The target was a ketosteroid isomerase-like protein from Tumebacillus.

Target sequence: MQHPNEQLLAKFYTAFQQNDYDAIAECYHEDAQFSDDMFENLRGDEVRAMWHMFTRGQASDKKMTFQVIDADDHRGRGRWHIDYHFSVTGRPIHNDIESEFRFVDGKIISHHDSFDFGRWTRQAFGFKGIFMVLGPIRSKVQQKIRETLQAHHVKNAEAVRVKAT

Starting minibinder sequence: MSREEEDAKIEFREFELSTALILIDASAEFVEEMRKSNPANSKILAEIAEELSEFKSTVESARNALIEYRERRNQ

Co-folded model of the target and the binder:
């Protein structure tokens, strides 16, 4: 018998595969935290804004596979692979991601993804990506990316509220 | 493709272009620090800085063109 939180992770990854924002949002606790090598410490509405943008905006021909590794009442693990093209350069991306989750009341409360950021930048930018392995300035980059997402979140939250009323 | 679907694609692409500019700027800053601490490698690091500057201009132009396209559609 599969643990309910393993079923939750399968639902989450399937929803991402299908670009089903509403199903993704249902998997998260309202106060959930997300982080990866590009986004540092997104919380609550920021997590939903990120997924809203990615599920609406990514090309429909991305190819994503996943495996739920395990989960119990408190923690879960998964991994996933994605193939797509980085639209800025047109270069192919092949990325492998490890996911760690925490749960509260059958919802994802914490989600950390990790991948090889240097490999990603070299794929995305070619040889210029070697100079994007950032050490001490990485948190500055992550902060600027978070600020960019927050600007899009304000616009999207206002648009969603107007349509819902 | 619906107007709403196209708008979402444009928004995501603007985000990708902005993210790329952030990464390019950080890389240029790092290369400049390397130039200051590595005078023996100053010439090759200056060439790399120039390539990053040219790449930045290309990405900025692409983002500006996308913004202009979106604005024309919204008139």
């Amino acid at each position: 018998m599969q643990h309910p939180n393993e079923q939750l992770l399968a639902k989450f990854y399937t929803a991402f595969q299908q670009n089903d924002y509403d199903a993704i949002a249902e998997c998260y606790h309202e106060d959930a935290q997300f982080s990866d090598d590009m986004f540092e410490n997104l919380r609550g509405d920021e997590v939903r804004a990120m997924w809203h943008m990615f599920t609406r905006g990514q090309a429909s021909d991305k190819k994503m596979t996943f495996q739920v590794i395990d989960a119990d009442d408190h923690r879960g693990r998964g991994r996933w692979h994605i193939d797509y093209h980085f639209s800025v350069t047109g270069r192919p991306i092949h990325n492998d991601i490890e996911s760690e989750f925490r749960f509260v009341d059958g919802k994802i409360i914490s989600h950390h993804d990790s991948f090889d950021f240097g490999r990603w930048t070299r794929q995305a930018f070619g040889f210029k990506g070697i100079f994007m392995v950032l050490g001490p300035i990485r948190s500055k980059v992550q902060q600027k990316i978070r600020e960019t997402l927050q600007a899009h979140h304000v616009k999207n939250a206002e648009a969603v509220r107007v349509k819902a009323t | 493709m619906s107007r709403e679907e196209e708008d979402a694609k444009i928004e995501f692409r603007e985000f990708e272009l902005s993210t790329a500019l952030i990464l390019i700027d950080a890389s240029a800053e790092f290369v400049e620090e390397m130039r200051k601490s590595n005078p023996a490698n100053s010439k090759i690091l200056a060439e790399i800085a120039e390539e990053l500057s040219e790449f930045k201009s290309t990405v900025e132009s692409a983002r500006n063109a996308l913004i202009e396209y979106r604005e024309r559609r919204n008139q």

All structures and binding effects described here were computed, and none was measured.

Round 1 combined S18E, in the binder's first helix, with E51D, in its second. S18 had grazed target T148, and E51 had rested against target F127. For this variant, the predicted strength of binding persisted. E18 lay against T148 and hydrogen-bonded to target H152, while the shorter D51 left F127 and only brushed target K128. The effects may have cancelled or both been small, and the starting design remained the current lead.

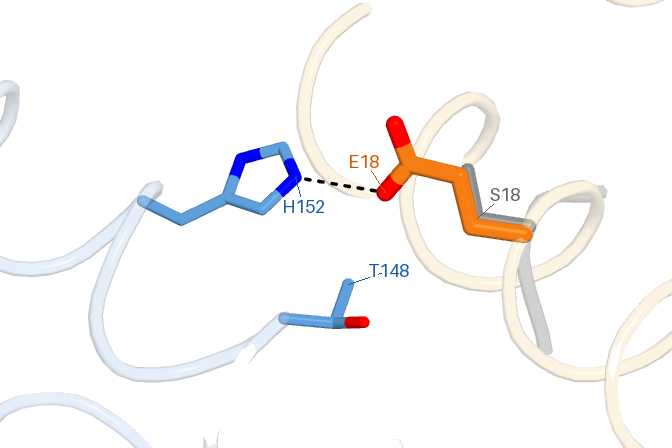
Binder change S18E beside target T148 and H152, with the old side chain gray, the new one orange and target residues blue. The close-ups each come from a single predicted structure, whose polar contacts are dashed; the description keeps to bonds found in a majority of the models.

Round 2 tested F15Y in the first helix, where F15 had nestled among target F39, M53, T148 and L149. Upon this change, the complex was predicted to form less readily. Y15 exchanged T148 for target F54, and binder T19 lost target I145, although the binder gained hydrogen bonds to target S87. The added hydroxyl probably suited this largely nonpolar site poorly. F15 was kept.

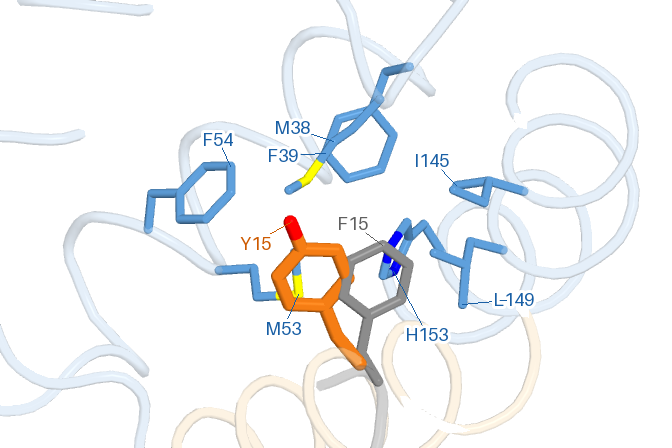
Binder change F15Y among target F39, M53, F54 and L149.

Round 3 paired E11D with A20L, both in the first helix. E11 had lain against target H152 and hydrogen-bonded to it, and A20 had sat against target V88 and F125. The outcome was a large predicted loss of binding, and neither change was retained. D11 lost the hydrogen bond and made only glancing contacts. L20 additionally reached target M132, but binder S27 and V31 no longer fitted against target F131. Either the shortened acid or crowding at position 20 could have been responsible.

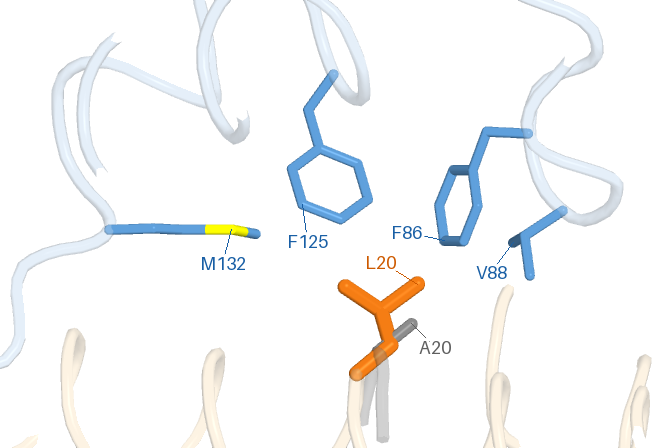
Binder change A20L with target F86, V88, F125 and M132.

Round 4 introduced L23V at a first-helix position that had contacted target F125 and M132. In predicted binding, the variant came out far behind the current lead. V23 kept both partners, but binder K9 and S27 lost their hydrogen bonds to the target backbone, and binder V59 lost target V88. The shorter, β-branched valine may have filled this hydrophobic site less well and shifted the whole binder. L23 stayed.

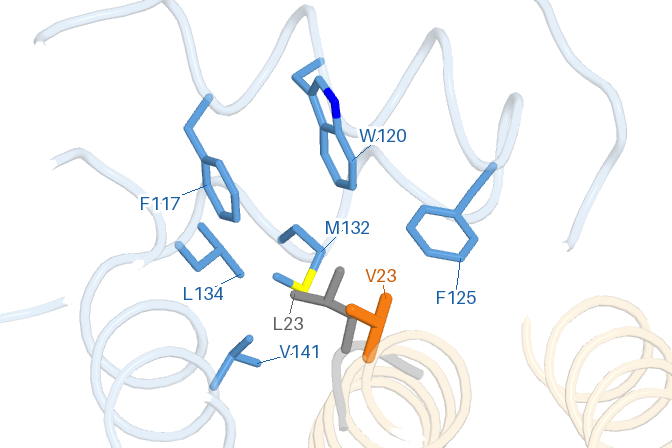
Binder change L23V near target F117, W120, F125 and M132.

Round 5 combined E16Y and S27K in the first helix. E16 had hydrogen-bonded to target S87, while S27 had touched target F131 and hydrogen-bonded to its backbone. With these changes introduced, binding was predicted to weaken greatly, and both were discarded. The complex could not be modelled reliably, so no new contacts could be assigned. Both changes enlarged a hydrogen-bonding residue, and their effects could not be separated.

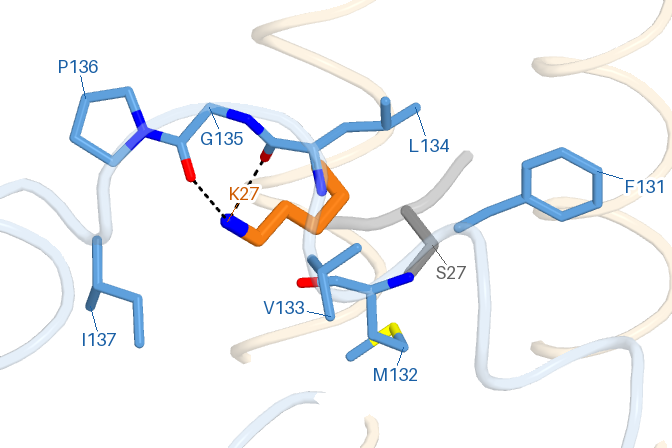
Binder change S27K beside target F131, M132 and L134.

Round 6 tested A8H early in the first helix, where A8 had rested against target R56. For the A8H variant, the computed strength of binding held steady. H8 met the same arginine, and binder F15 picked up target I145. The position apparently had room for a ring, but histidine found no new partner, and the change was not adopted.

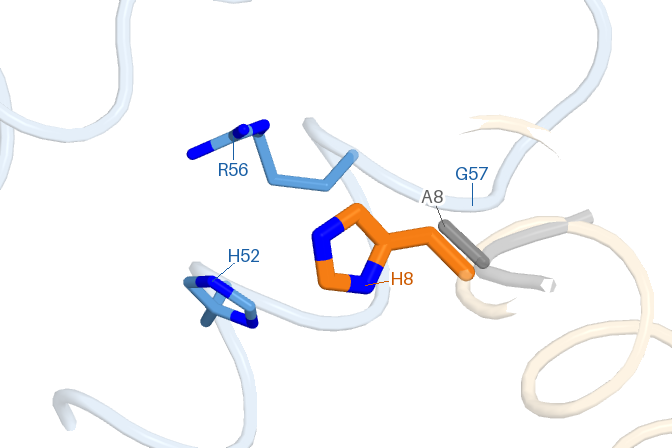
Binder change A8H with target H52, R56 and G57.

Round 7 made L17H in the first helix, where L17 had leaned on V88 in a target loop. Upon L17H, the complex was predicted to form more readily, and this variant became the current lead. H17 also leaned on V88, so the contacts did not explain the gain. A more polar ring might have suited a partly exposed position better than leucine.

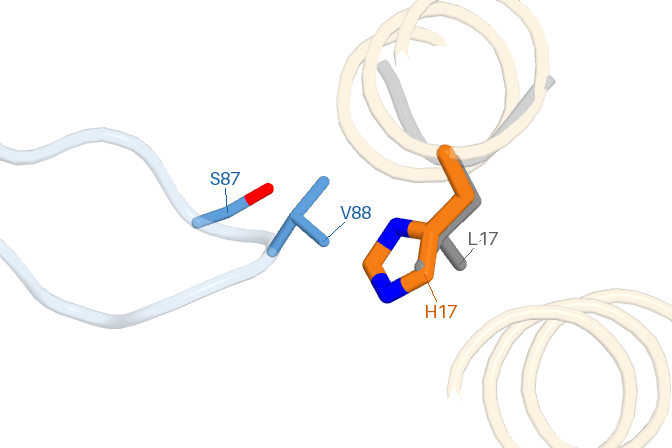
Binder change L17H beside target S87 and V88.

Round 8 tested R70A in the second helix, where R70 had stood near the similarly charged target K155. The predicted outcome was no real change in binding. A70 had no lasting contact with the target, and binder F30 lost target L134. Any repulsion between the two flexible, positive side chains had probably been weak. The current lead kept R70.

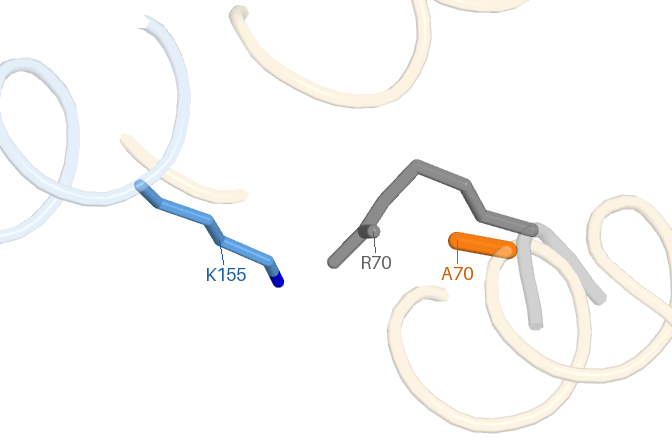
Binder change R70A near target K155.

Round 9 introduced I24Y in the first helix, where I24 had only skimmed target M132. The variant was predicted to fall far behind the current lead and was set aside. Y24 made no consistent target contact. Its neighbour L23 lost target F117 and M132, and binder S27 lost its hydrogen bond to target F131, while binder F30 gained target V133 and P136. The bulky ring probably acted indirectly, by disturbing how this stretch of helix was seated.

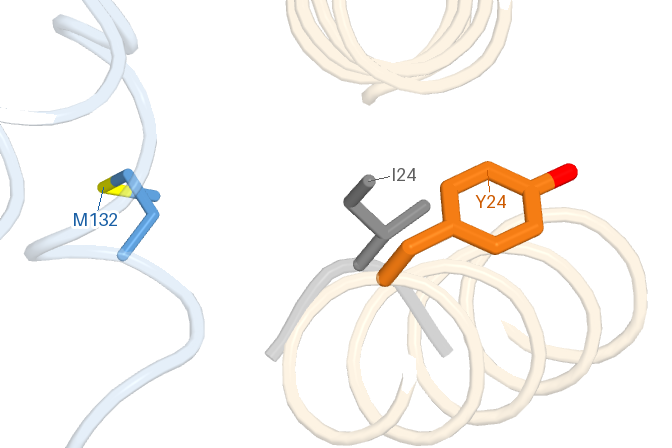
Binder change I24Y near target M132.

Round 10 tested S27I, replacing the serine that had touched target F131 and hydrogen-bonded to its backbone. With isoleucine introduced, binding was expected to weaken. I27 contacted target M132 instead of F131. Binder L23 exchanged M132 for target W120, and binder L52 lost target K128. The branched side chain was probably too large for this close approach and displaced its neighbours. The change was not carried forward.

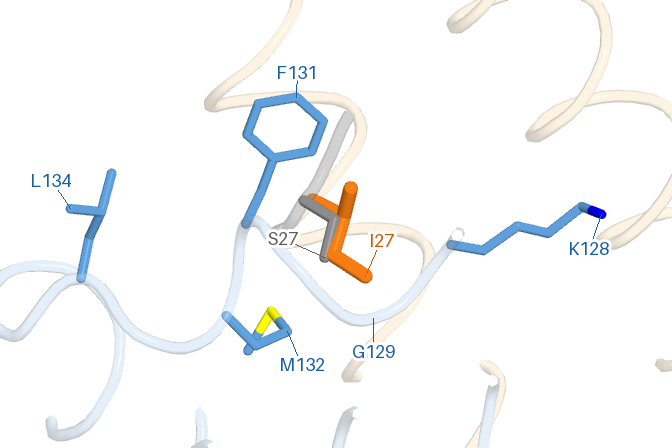
Binder change S27I with target K128, F131, M132 and L134.

Round 11 made E4D near the binder's N-terminus, where E4 had formed a salt bridge with target K163. For the E4D variant, the modelled strength of binding was essentially unchanged. The shorter D4 lost the bridge and only brushed target R56. This ion pair, close to the ends of both chains, had evidently contributed little. The current lead stood.

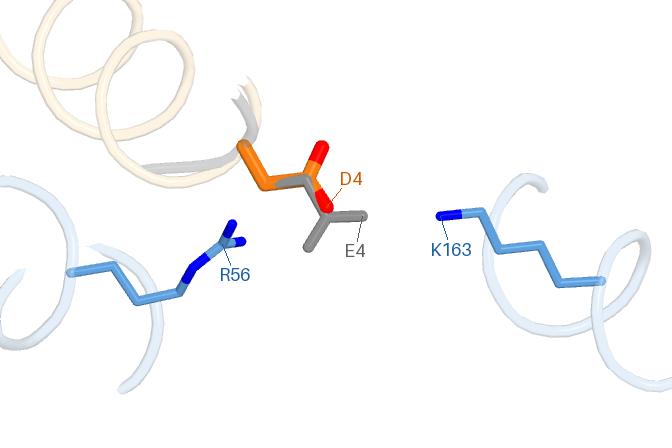
Binder change E4D with target R56 and K163.

Round 12 tested A20Y, at the alanine that had sat against target V88 and F125. Upon A20Y, the complex was predicted to form far less readily. Y20 kept both partners, but binder L23 lost F125, and binder S27 lost all its contact with target F131. The ring probably acted as a wedge, holding the following helical turns off the target. A20 was retained.

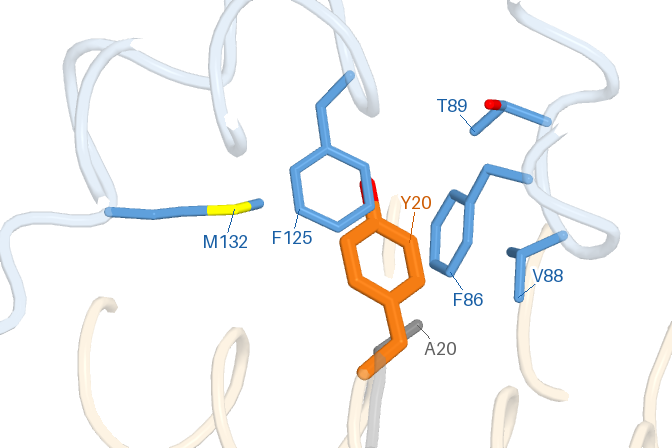
Binder change A20Y among target F86, V88, T89 and F125.

Round 13 tested A20G, removing the methyl group that had met target V88 and F125. The outcome was no appreciable change in predicted binding, and the current lead kept its alanine. G20 only grazed F125, and binder L23 traded target M132 for W120, while binder S27 and F30 each loosened against the target. Taken with A20Y, this suggested that smallness mattered more here than the methyl group's own contacts.

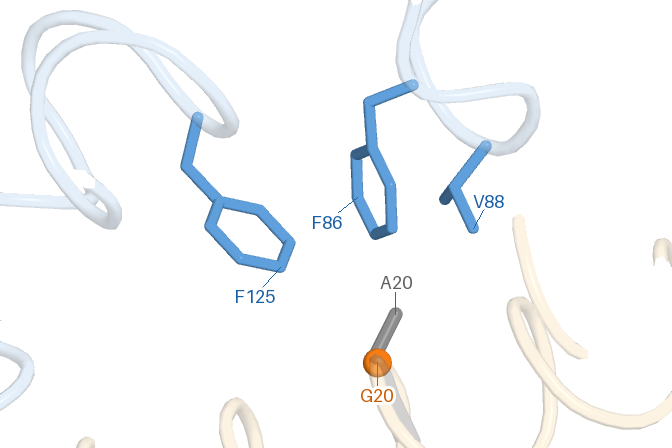
Binder change A20G with target F86, V88 and F125.

Round 14 introduced I22V in the first helix, where I22 had lain along target V141, K144 and I145. In predicted binding, the variant came out level with the current lead and was not adopted. V22 preserved these helical partners, while binder L23 gained target W120 and binder F30 lost target L134. A smaller branched hydrophobic residue apparently sufficed, in contrast to the neighbouring position 23.

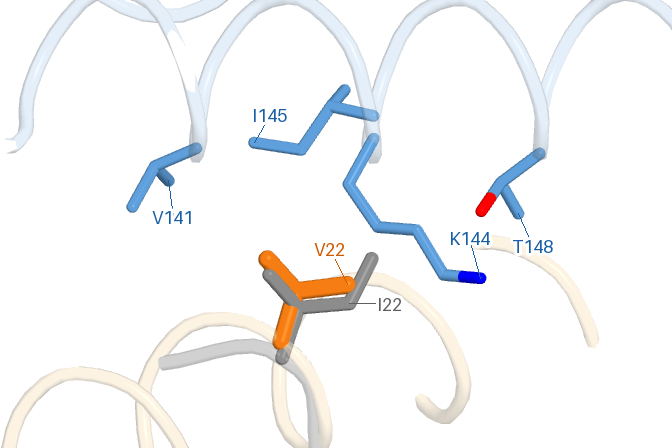
Binder change I22V against target V141, K144, I145 and T148.

Round 15 made R13M in the first helix, where R13 had rested against target S87. With methionine introduced, binding was expected to stay about the same. M13 rested against S87 as well, suggesting that this contact relied on a long side chain more than on positive charge. R13 remained.

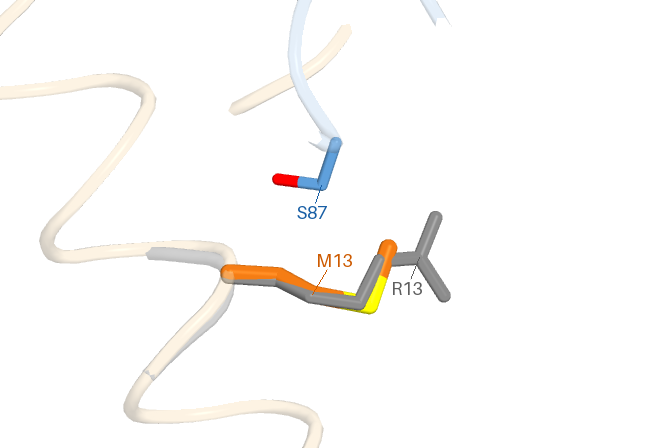
Binder change R13M beside target S87.

Round 16 paired E16Q with A20F. E16 had contacted target F86 and hydrogen-bonded to target S87, and A20 had met target V88 and F125. For this variant, the predicted strength of binding shrank sharply, and both changes were dropped. Q16 preserved the glutamate's contacts. F20 added target F86 and T89, but binder L52 lost target K128. Crowding at position 20 was the likelier cause, given A20Y, although a cost from losing the charge at 16 could not be excluded.

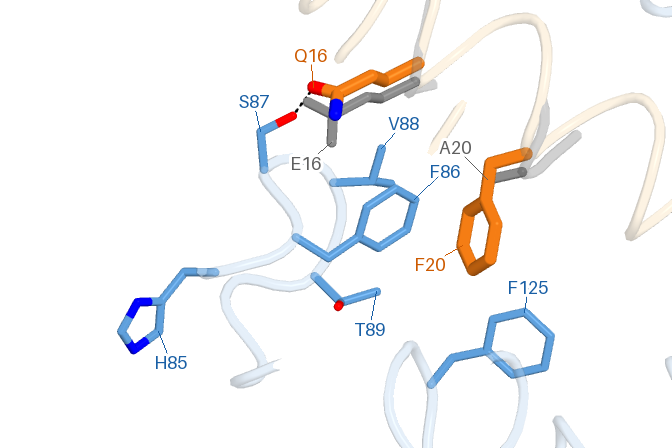
Binder changes E16Q and A20F with target F86, S87, V88, T89 and F125.

Round 17 combined A8Y and S27A. A8 had touched target R56, and S27 had lain against target F131 and hydrogen-bonded to its backbone. Upon these changes, the complex was predicted to form more readily, and the variant became the current lead. Y8 spanned target H52 and R56, and A27 fitted against F131 and target M132, although the serine's hydrogen bond and the salt bridge from binder E4 to target K163 were gone. The broad ring may have covered more surface, and the methyl group may have suited its nonpolar surroundings, but neither change was tested alone.

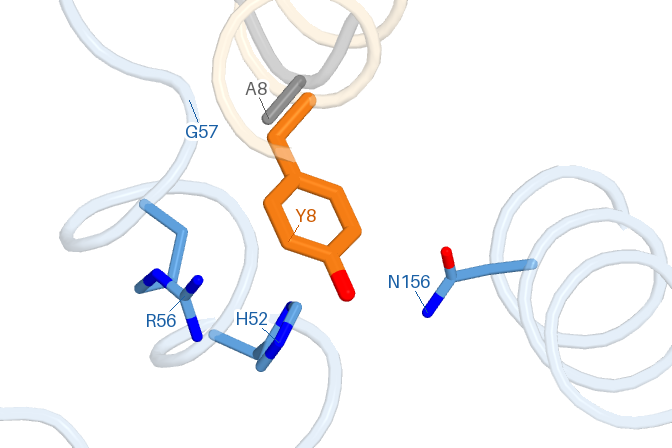
Binder change A8Y with target H52, R56, G57 and N156.

Round 18 tested K9R in the first helix, where K9 had contacted target G57 and hydrogen-bonded to the backbone of target Q58. The computed outcome was no real change in binding. R9 kept G57 but lost the hydrogen bond, which therefore seemed dispensable. The current lead retained K9.

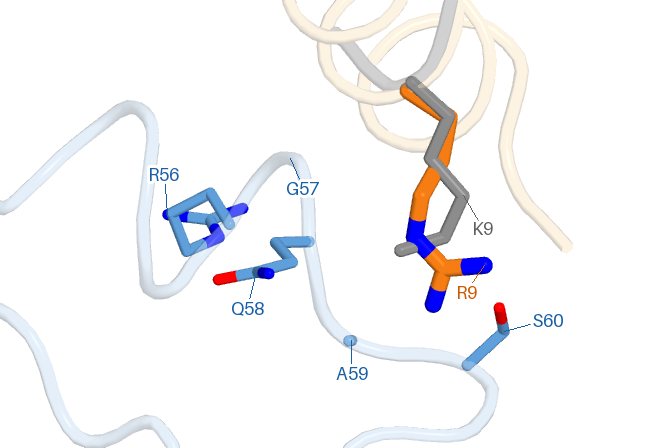
Binder change K9R beside target R56, G57 and Q58.

The best design overall was that of round 17, carrying A8Y, L17H and S27A. It was predicted to bind far better than the starting design, with a confidently modelled interface.

Final minibinder sequence: MSREEEDYKIEFREFEHSTALILIDAAAEFVEEMRKSNPANSKILAEIAEELSEFKSTVESARNALIEYRERRNQ

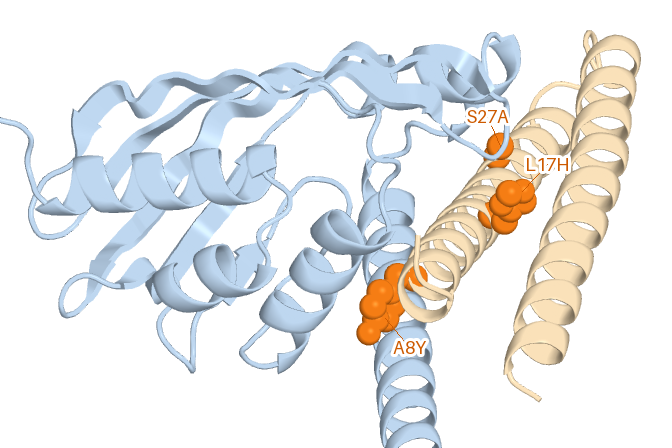
The whole final complex, with the target pale blue, the binder pale orange and the side chains that differ from the start as orange spheres.

The predictions favored a largely hydrophobic face on the binder's first helix. Binder F12 covered target M53, F54, G57 and Q58; F15 sat among target F39, M53, I145, T148 and L149; and L23 met target F117, W120, F125 and M132. Phenylalanine was preferred to tyrosine at 15, and leucine to valine at 23, whereas isoleucine or valine served at 22. Binder F30, V31, M34 and I48 gathered around target F131, and F55 and V59 lay over the target's V88–T89 loop, though these positions, like 12, were never varied.

Between the large side chains, the predictions favored small ones: alanine or glycine at 20, and alanine or serine at 27. Histidine was favored at 17, and tyrosine at 8 in combination with alanine at 27. Binder E16 hydrogen-bonded to target S87, but its importance was not isolated, and single changes to the charged residues at 4, 9, 13 and 70 made little predicted difference. The changes to avoid were a hydroxyl on the ring at 15, a shortened side chain at 23, and added bulk at 20, 24 or 27, even where that bulk brought new contacts.